The target is the polyhydroxyalkanoic acid system protein from Planctomycetia.

Target sequence: MKEKPLNPLEVRLPHNLGVDGAHQKIDAAITRARAQYEPQVGPIHANWDTEDQLSVQFSAMGMQFKSAVEVLPTELVIQIELPAMASMFAGKIREGIEQQVGALIKA

Starting minibinder sequence: MSAKAFVKENAELLDKLVASDSPKERKVLYSKVEDNHAAWRESGEELTPEQMKILEEKMAEPLGGVINFFAIMLNN

In silico complex, binder last:
Amino acid sequence: MKEKPLNPLEVRLPHNLGVDGAHQKIDAAITRARAQYEPQVGPIHANWDTEDQLSVQFSAMGMQFKSAVEVLPTELVIQIELPAMASMFAGKIREGIEQQVGALIKA
Amino acid sequence: MSAKAFVKENAELLDKLVASDSPKERKVLYSKVEDNHAAWRESGEELTPEQMKILEEKMAEPLGGVINFFAIMLNN
Repeated sequence: MKEKPLNPLEVRLPHNLGVDGAHQKIDAAITRARAQYEPQVGPIHANWDTEDQLSVQFSAMGMQFKSAVEVLPTELVIQIELPAMASMFAGKIREGIEQQVGALIKA
Repeated sequence: MSAKAFVKENAELLDKLVASDSPKERKVLYSKVEDNHAAWRESGEELTPEQMKILEEKMAEPLGGVINFFAIMLNN
């Protein structure tokens, strides 16, 4: 995959909300993430490029992360462009997201 | 750059990066971290599991931050 970034990470998370339901839940979640996270990590930039494609950018400890989230009828496809050092641990990131999130429908 | 030098230098740089309160300083430090990574990649040397663990421990805060961001955003 990939054009300029070294190794984008892809994570797929199932859901049964439909595209509209997942979109609405993600919008609410962005509001919560900004409130909880921005004091610690700085601005979170999140924009819907289309009704089912979200672009997210945030920093963690000075490292910039870019992510694209595609909302499909039964899953989210998350692609994360990792900085070079973080890409060495992509498997750990994938496992952490899968374990802590699992599926959007658990809400 | 050898694996040993890469691990030693980047462990030190990551400690400074995590401790820094300056966005300008963090940008400079991260640039050096990436330069060392590229130089190590050109050497073709592999890291030992112990060397990987050293870097993983220094990366704990940024890795945890990424995981927690998505957990908060996508979980209820």

Every verdict on binding here comes from a predicted interface, so structures and outcomes alike are computed, not measured.

## Step 1: G65S/F70W

In binder helix 3, the G65 backbone hydrogen-bonds to target Y37, and F70 sits among target F58, S67, I78, I80 and I97. Is G65S/F70W a neutral change as far as binding goes?

Result: No, it's predicted to be beneficial, and both swaps carry forward. S65 loses the hydrogen bond, while W70 trades target F58 for V69 and keeps its other partners. The larger ring may fill this mostly hydrophobic pocket better, though neither swap is tested alone.

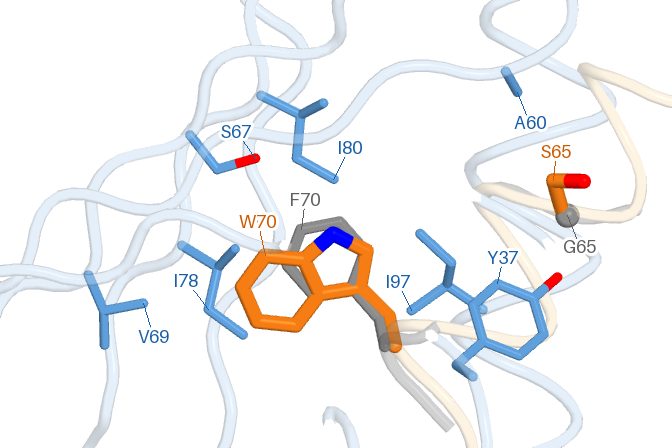
G65S/F70W near target Y37, V69, I78 and I80, with old side chains gray, new ones orange and target residues blue. These views use one predicted model apiece and draw its polar contacts as dashes; a bond that most other predictions lack is treated as absent in the text.

## Step 2: W70I/L74V

Binder W70 now occupies that pocket, and L74, a turn along, meets target L13, I78 and V101. Does W70I/L74V improve binding to the target?

Result: No, it makes predicted binding worse, and the pair is dropped. I70 reaches target F58, I80 and I97 but loses S67 and V69. V74 meets target L13, L76 and V101, and neither new residue holds target I78. The smaller side chains probably leave the pocket underfilled.

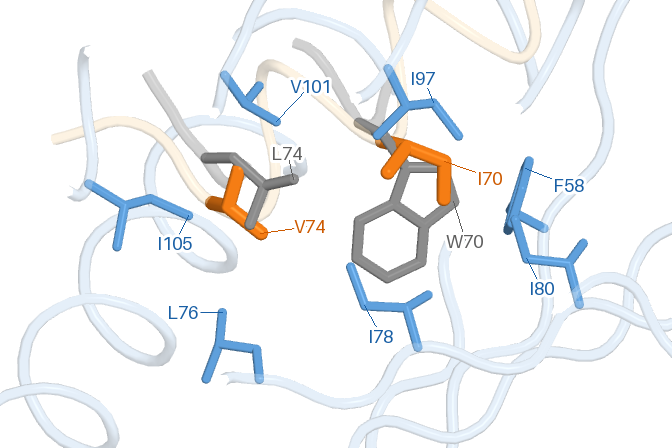
W70I/L74V among target F58, L76, I78, I80, I97 and V101.

## Step 3: H37T

In binder helix 2, H37 lies against target A84, M85 and M88. What's H37T likely to do to binding?

Result: Likely enhance it, the prediction says, so T37 joins the best design so far. It keeps target A84 and M85 and releases M88. Nearby, binder Y30 and E34 gain contact with target P83, and Y30 hydrogen-bonds to the backbone of target A86. A smaller residue may let the helix settle more favorably.

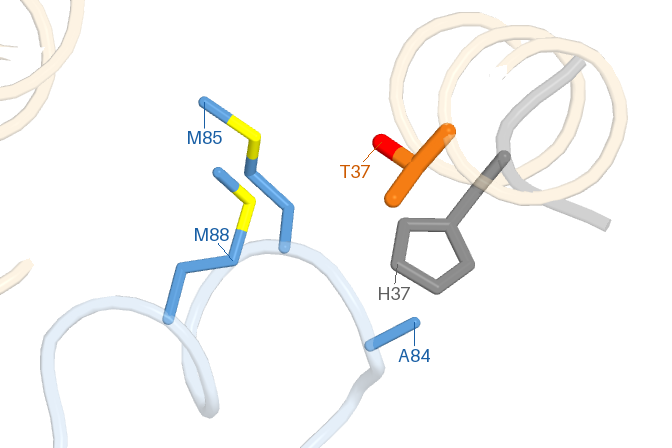
H37T beside target A84, M85 and M88.

## Step 4: P62F/L74N

In binder helix 3, P62 grazes target M61 and M63, while L74 rests against target I78 and V101. What's your verdict on P62F/L74N: a help, a hindrance, or neither?

Result: A large predicted hindrance, so neither swap stays. F62 spreads over target A60, M61, M63, P83 and A86. N74 bonds to the backbone of target Q100 and meets V101 and L104, but loses I78. Putting a polar amide among hydrocarbon side chains may be costly, as may removing the proline.

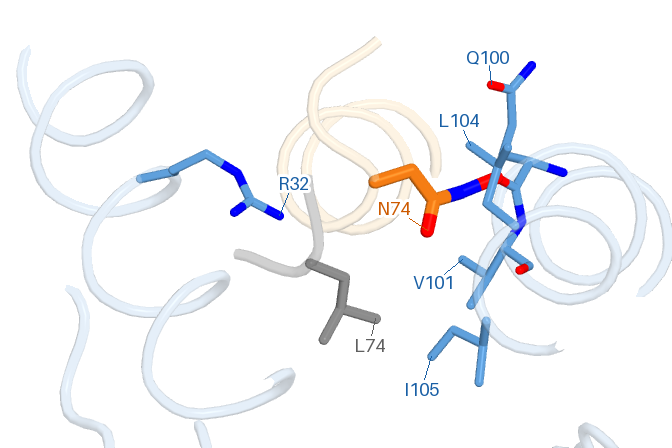
L74N near target Q100, V101 and L104, with the old binder laid onto the new pose.

## Step 5: L14M/N76Y

L14 in binder helix 1 only brushes target M85, and the binder's last residue, N76, touches target K25. Is L14M/N76Y neutral for binding?

Result: No, it's predicted to be highly detrimental and is discarded. M14 engages target M85 and Y76 leans on target R32, but binder Y30 and E34 lose their hydrogen bonds to the target backbone. Those losses may outweigh the added packing.

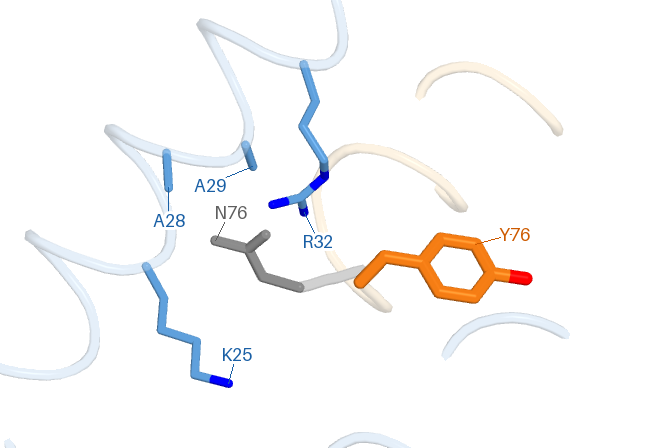
N76Y beside target K25, A28, A29 and R32.

## Step 6: P62A

Binder P62, at the fringe of target M61 and M63, now changes alone. Does P62A improve binding?

Result: No, it makes computed binding far worse, and proline stays. A62 contacts target M61, but binder Y30 loses target P83 and its bond to A86. Since both a small and a large replacement accompany steep losses, proline's constraint on the backbone may be what matters, perhaps by shaping helix 3.

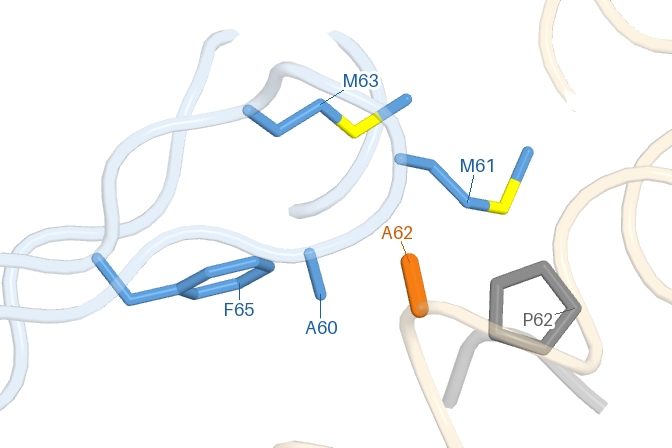
P62A near target A60, M61, M63 and F65.

## Step 7: L47M/F69V

L47, in a binder loop, skims target M88, while F69 in binder helix 3 nestles against target I44, V56 and F58. What's L47M/F69V likely to do to binding?

Result: Likely diminish it greatly, by prediction, so the pair is set aside. M47 remains marginal to the interface, and V69 touches target V41 and F58 but loses I44 and V56. Valine may be too short for this patch and is a poor helix former, although the loop swap could also contribute.

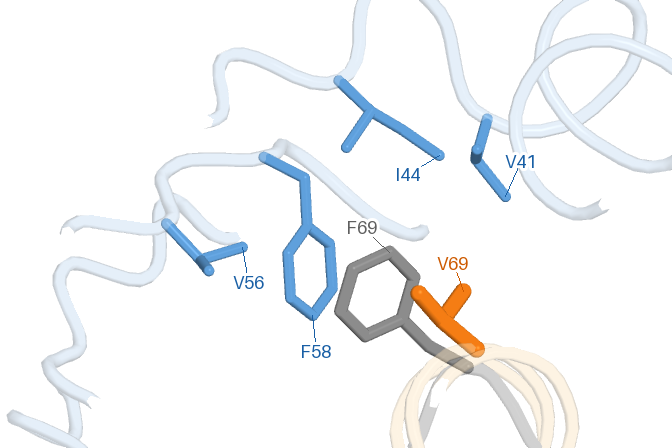
F69V among target V41, I44, V56 and F58.

## Step 8: N10Y/L47V

N10 in binder helix 1 hardly reaches target M85, just as binder L47 hardly reaches target M88. Would you call N10Y/L47V a help, a hindrance, or neither?

Result: A major hindrance in the prediction, and it isn't kept. Y10 lies against target M85 and M88 and bonds to the M85 backbone, while V47 makes no lasting contact. Binder L17 and R26 both lose target M61, suggesting that the bulky ring or the altered loop shifts the first two helices.

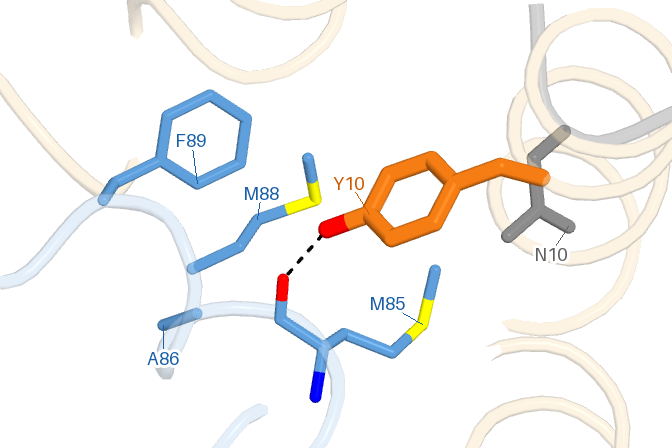
N10Y near target M85, A86, M88 and F89.

## Step 9: M73E

M73 in binder helix 3 rests on target I30. Is M73E a neutral change for binding?

Result: No, it's computed to be strongly detrimental, so methionine remains. E73 touches target A29 instead, and the backbone of binder I72 loses its hydrogen bond to target R32. The likely cost is pulling a charged carboxylate out of water into hydrophobic surroundings.

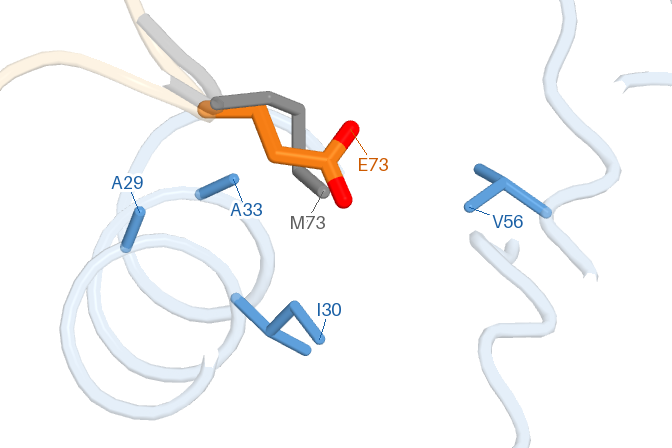
M73E among target A29, I30, A33 and V56.

## Step 10: T37V/M73D

Binder T37 contacts target A84 and M85, and binder M73 still meets target I30. Does T37V/M73D improve binding?

Result: No, modelled binding is far worse, and both swaps are dropped. V37 keeps threonine's partners, whereas D73 only grazes target K25 and L104. Given step 9, the acid is the likelier cause, though the valine isn't tested separately.

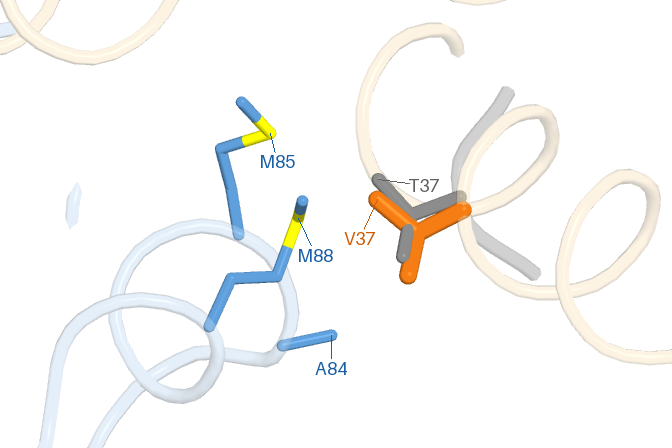
T37V beside target A84, M85 and M88.

## Step 11: R26Q/F69M

R26 in binder helix 2 touches target M61, and binder F69 sits against target I44, V56 and F58. What's R26Q/F69M likely to do to binding?

Result: Likely enhance it, according to the prediction, and this becomes the best design so far. Q26 keeps target M61, and M69 meets target V41, I44 and F58. Binder M73 moves from target I30 to V56 and F58. Methionine, longer than valine and more flexible than phenylalanine, may let these neighbors share the patch, but the gain belongs to the pair of swaps.

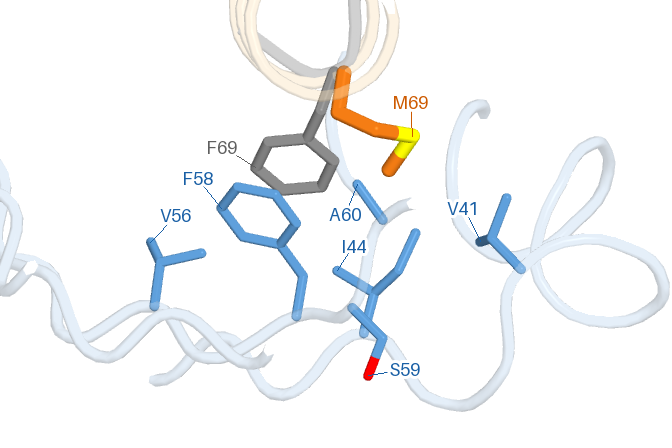
F69M among target V41, I44, V56 and F58.

## Step 12: L47Q

The binder's loop residue L47 still makes only glancing contact with target M88. Your verdict on L47Q: a help, a hindrance, or neither?

Result: A severe predicted hindrance, so leucine stays. Q47 is just as peripheral, yet binder I67, M73 and L74 lose target Q100, F58 and I26, respectively. The local contacts don't explain this; leucine may support the binder's own fold.

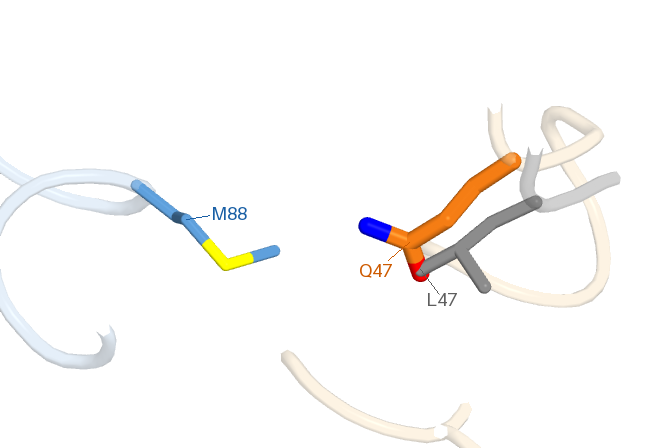
L47Q near target M88.

## Step 13: N10Q/T37Y

Binder N10 lies at the edge of target M85, and binder T37 touches target A84. Is N10Q/T37Y neutral as far as binding goes?

Result: No, it's expected to be very detrimental and is left behind. Q10 stays peripheral, while Y37 covers target A84, M85 and M88, as histidine once did. Binder Y30 loses its bond to target A86, which fits the idea that a ring at position 37 keeps helix 2 from settling.

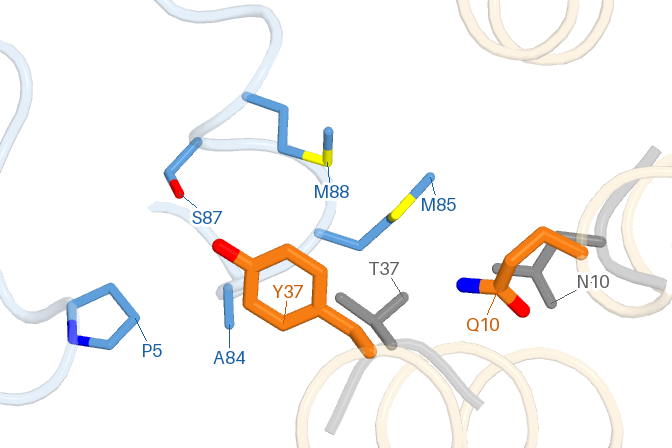
N10Q/T37Y near target A84, M85, S87 and M88.

## Step 14: K27Y/I72V

K27 in binder helix 2 brushes target G62 and Q64, and I72 in binder helix 3 contacts target A33 and Y37. Does K27Y/I72V improve binding?

Result: No, it's roughly neutral in the prediction, and the best design so far is unchanged. Y27 settles against target Q64, while V72 keeps target Y37 but loses A33. A small gain may offset a small loss, or neither may matter much.

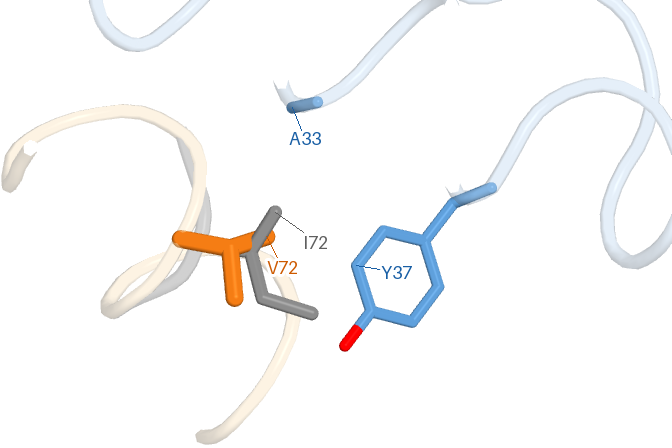
I72V beside target A33 and Y37.

## Step 15: V18I/R41N

V18 in binder helix 1 meets target M61, and R41 in binder helix 2 hydrogen-bonds to the backbone of target A84. What's V18I/R41N likely to do to binding?

Result: Likely diminish it sharply, as modelled, so neither swap is kept. I18 still meets target M61, but N41 has no stable partner. Binder W40 loses target M88, and binder Y30 loses its bond to target A86. Asparagine is plausibly too short to anchor helix 2, though V18I may share the blame.

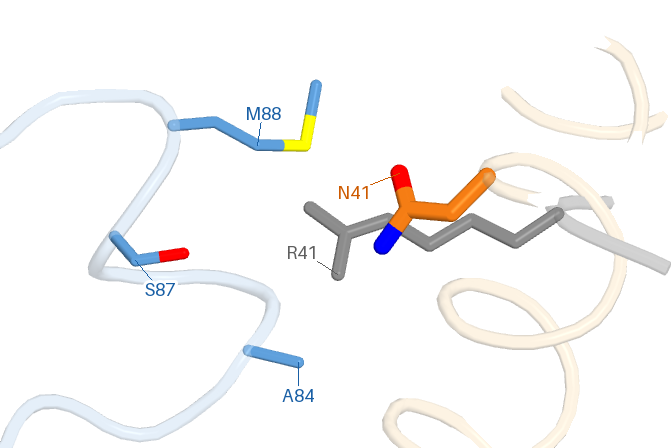
R41N near target A84, S87 and M88.

## Step 16: L17W/N76S

L17 in binder helix 1 touches target M61, while binder N76 rests on target R32 and bonds to it through its own backbone. Is L17W/N76S a help, a hindrance, or neither?

Result: A large computed hindrance, and the pair is discarded. W17 contacts target M61 and M63 and bonds to the M61 backbone. S76 keeps the bond to target R32 and adds one to target K25. These gains don't explain the outcome, but binder Y30, S65 and I67 all lose contacts, so the binder may sit less well overall.

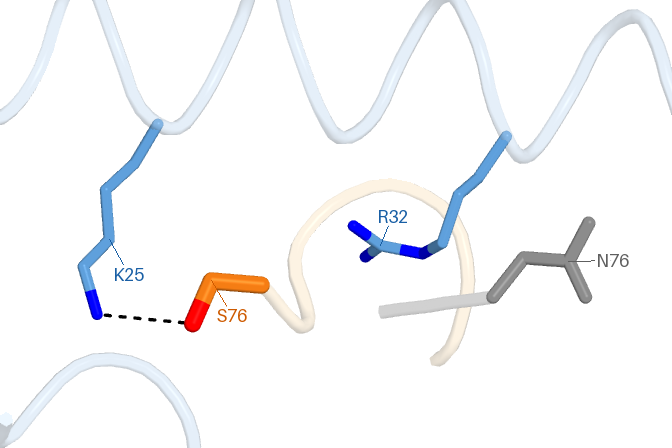
N76S near target K25 and R32, with the old binder laid onto the new pose.

## Step 17: K27L/L74M

Binder K27 skims target G62 and Q64, and binder L74 lies against target I26 and V101. Is K27L/L74M a neutral change for binding?

Result: No, it's predicted to be highly detrimental and isn't adopted. L27 engages target G62 and Q64 more fully, M74 keeps leucine's partners, and binder I67 loses target Q100. Such modest changes in contact don't account for so large a drop.

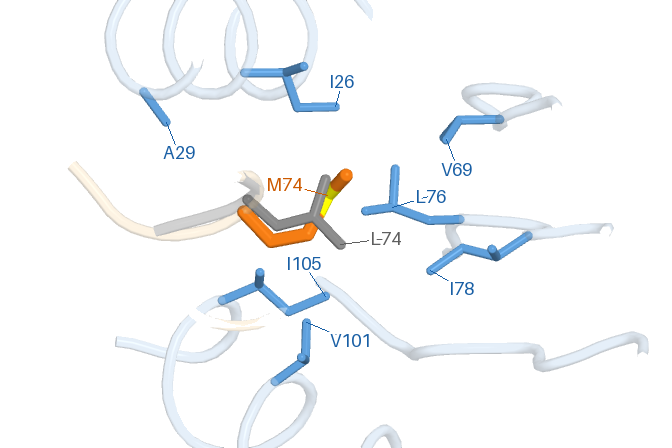
L74M among target I26, L76, I78 and V101.

## What this target wants

The overall best design comes from step 11 and carries R26Q/H37T/G65S/F69M/F70W. It is predicted to bind far better than the start, and its interface is modelled with confidence.

Final sequence: MSAKAFVKENAELLDKLVASDSPKEQKVLYSKVEDNTAAWRESGEELTPEQMKILEEKMAEPLGSVINMWAIMLNN

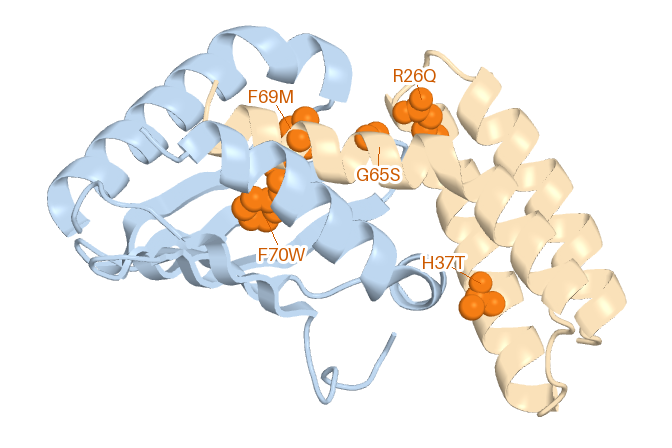
The final complex, with the target pale blue, the binder pale orange and the side chains changed by R26Q/H37T/G65S/F69M/F70W as orange spheres.

The predictions favor a large hydrophobic face on binder helix 3. W70 fills the pocket around target I78, I80 and I97; binder M69 and M73 share target F58; and binder L74 meets target I26 and V101. W70 and M69 each arrive with a second swap, so their individual value is inferred. Binder M52, M59, L63, V66 and I67 extend this face, and E56 forms a salt bridge with target K92, though none of these is varied.

On binder helix 2, the predictions favor a compact threonine at position 37, with Y30, E34 and R41 hydrogen-bonding to the target backbone from A84 to A86. They also favor keeping binder L47 and P62, despite their limited contact with the target.

They disfavor an acid at binder position 73 and, on the evidence of paired swaps, a bulky tyrosine at 37, shorter side chains at 41 or 70, valine at 69, and replacements for L74. Extra contacts from a new aromatic residue are no guarantee of better predicted binding, especially when existing contacts are lost elsewhere.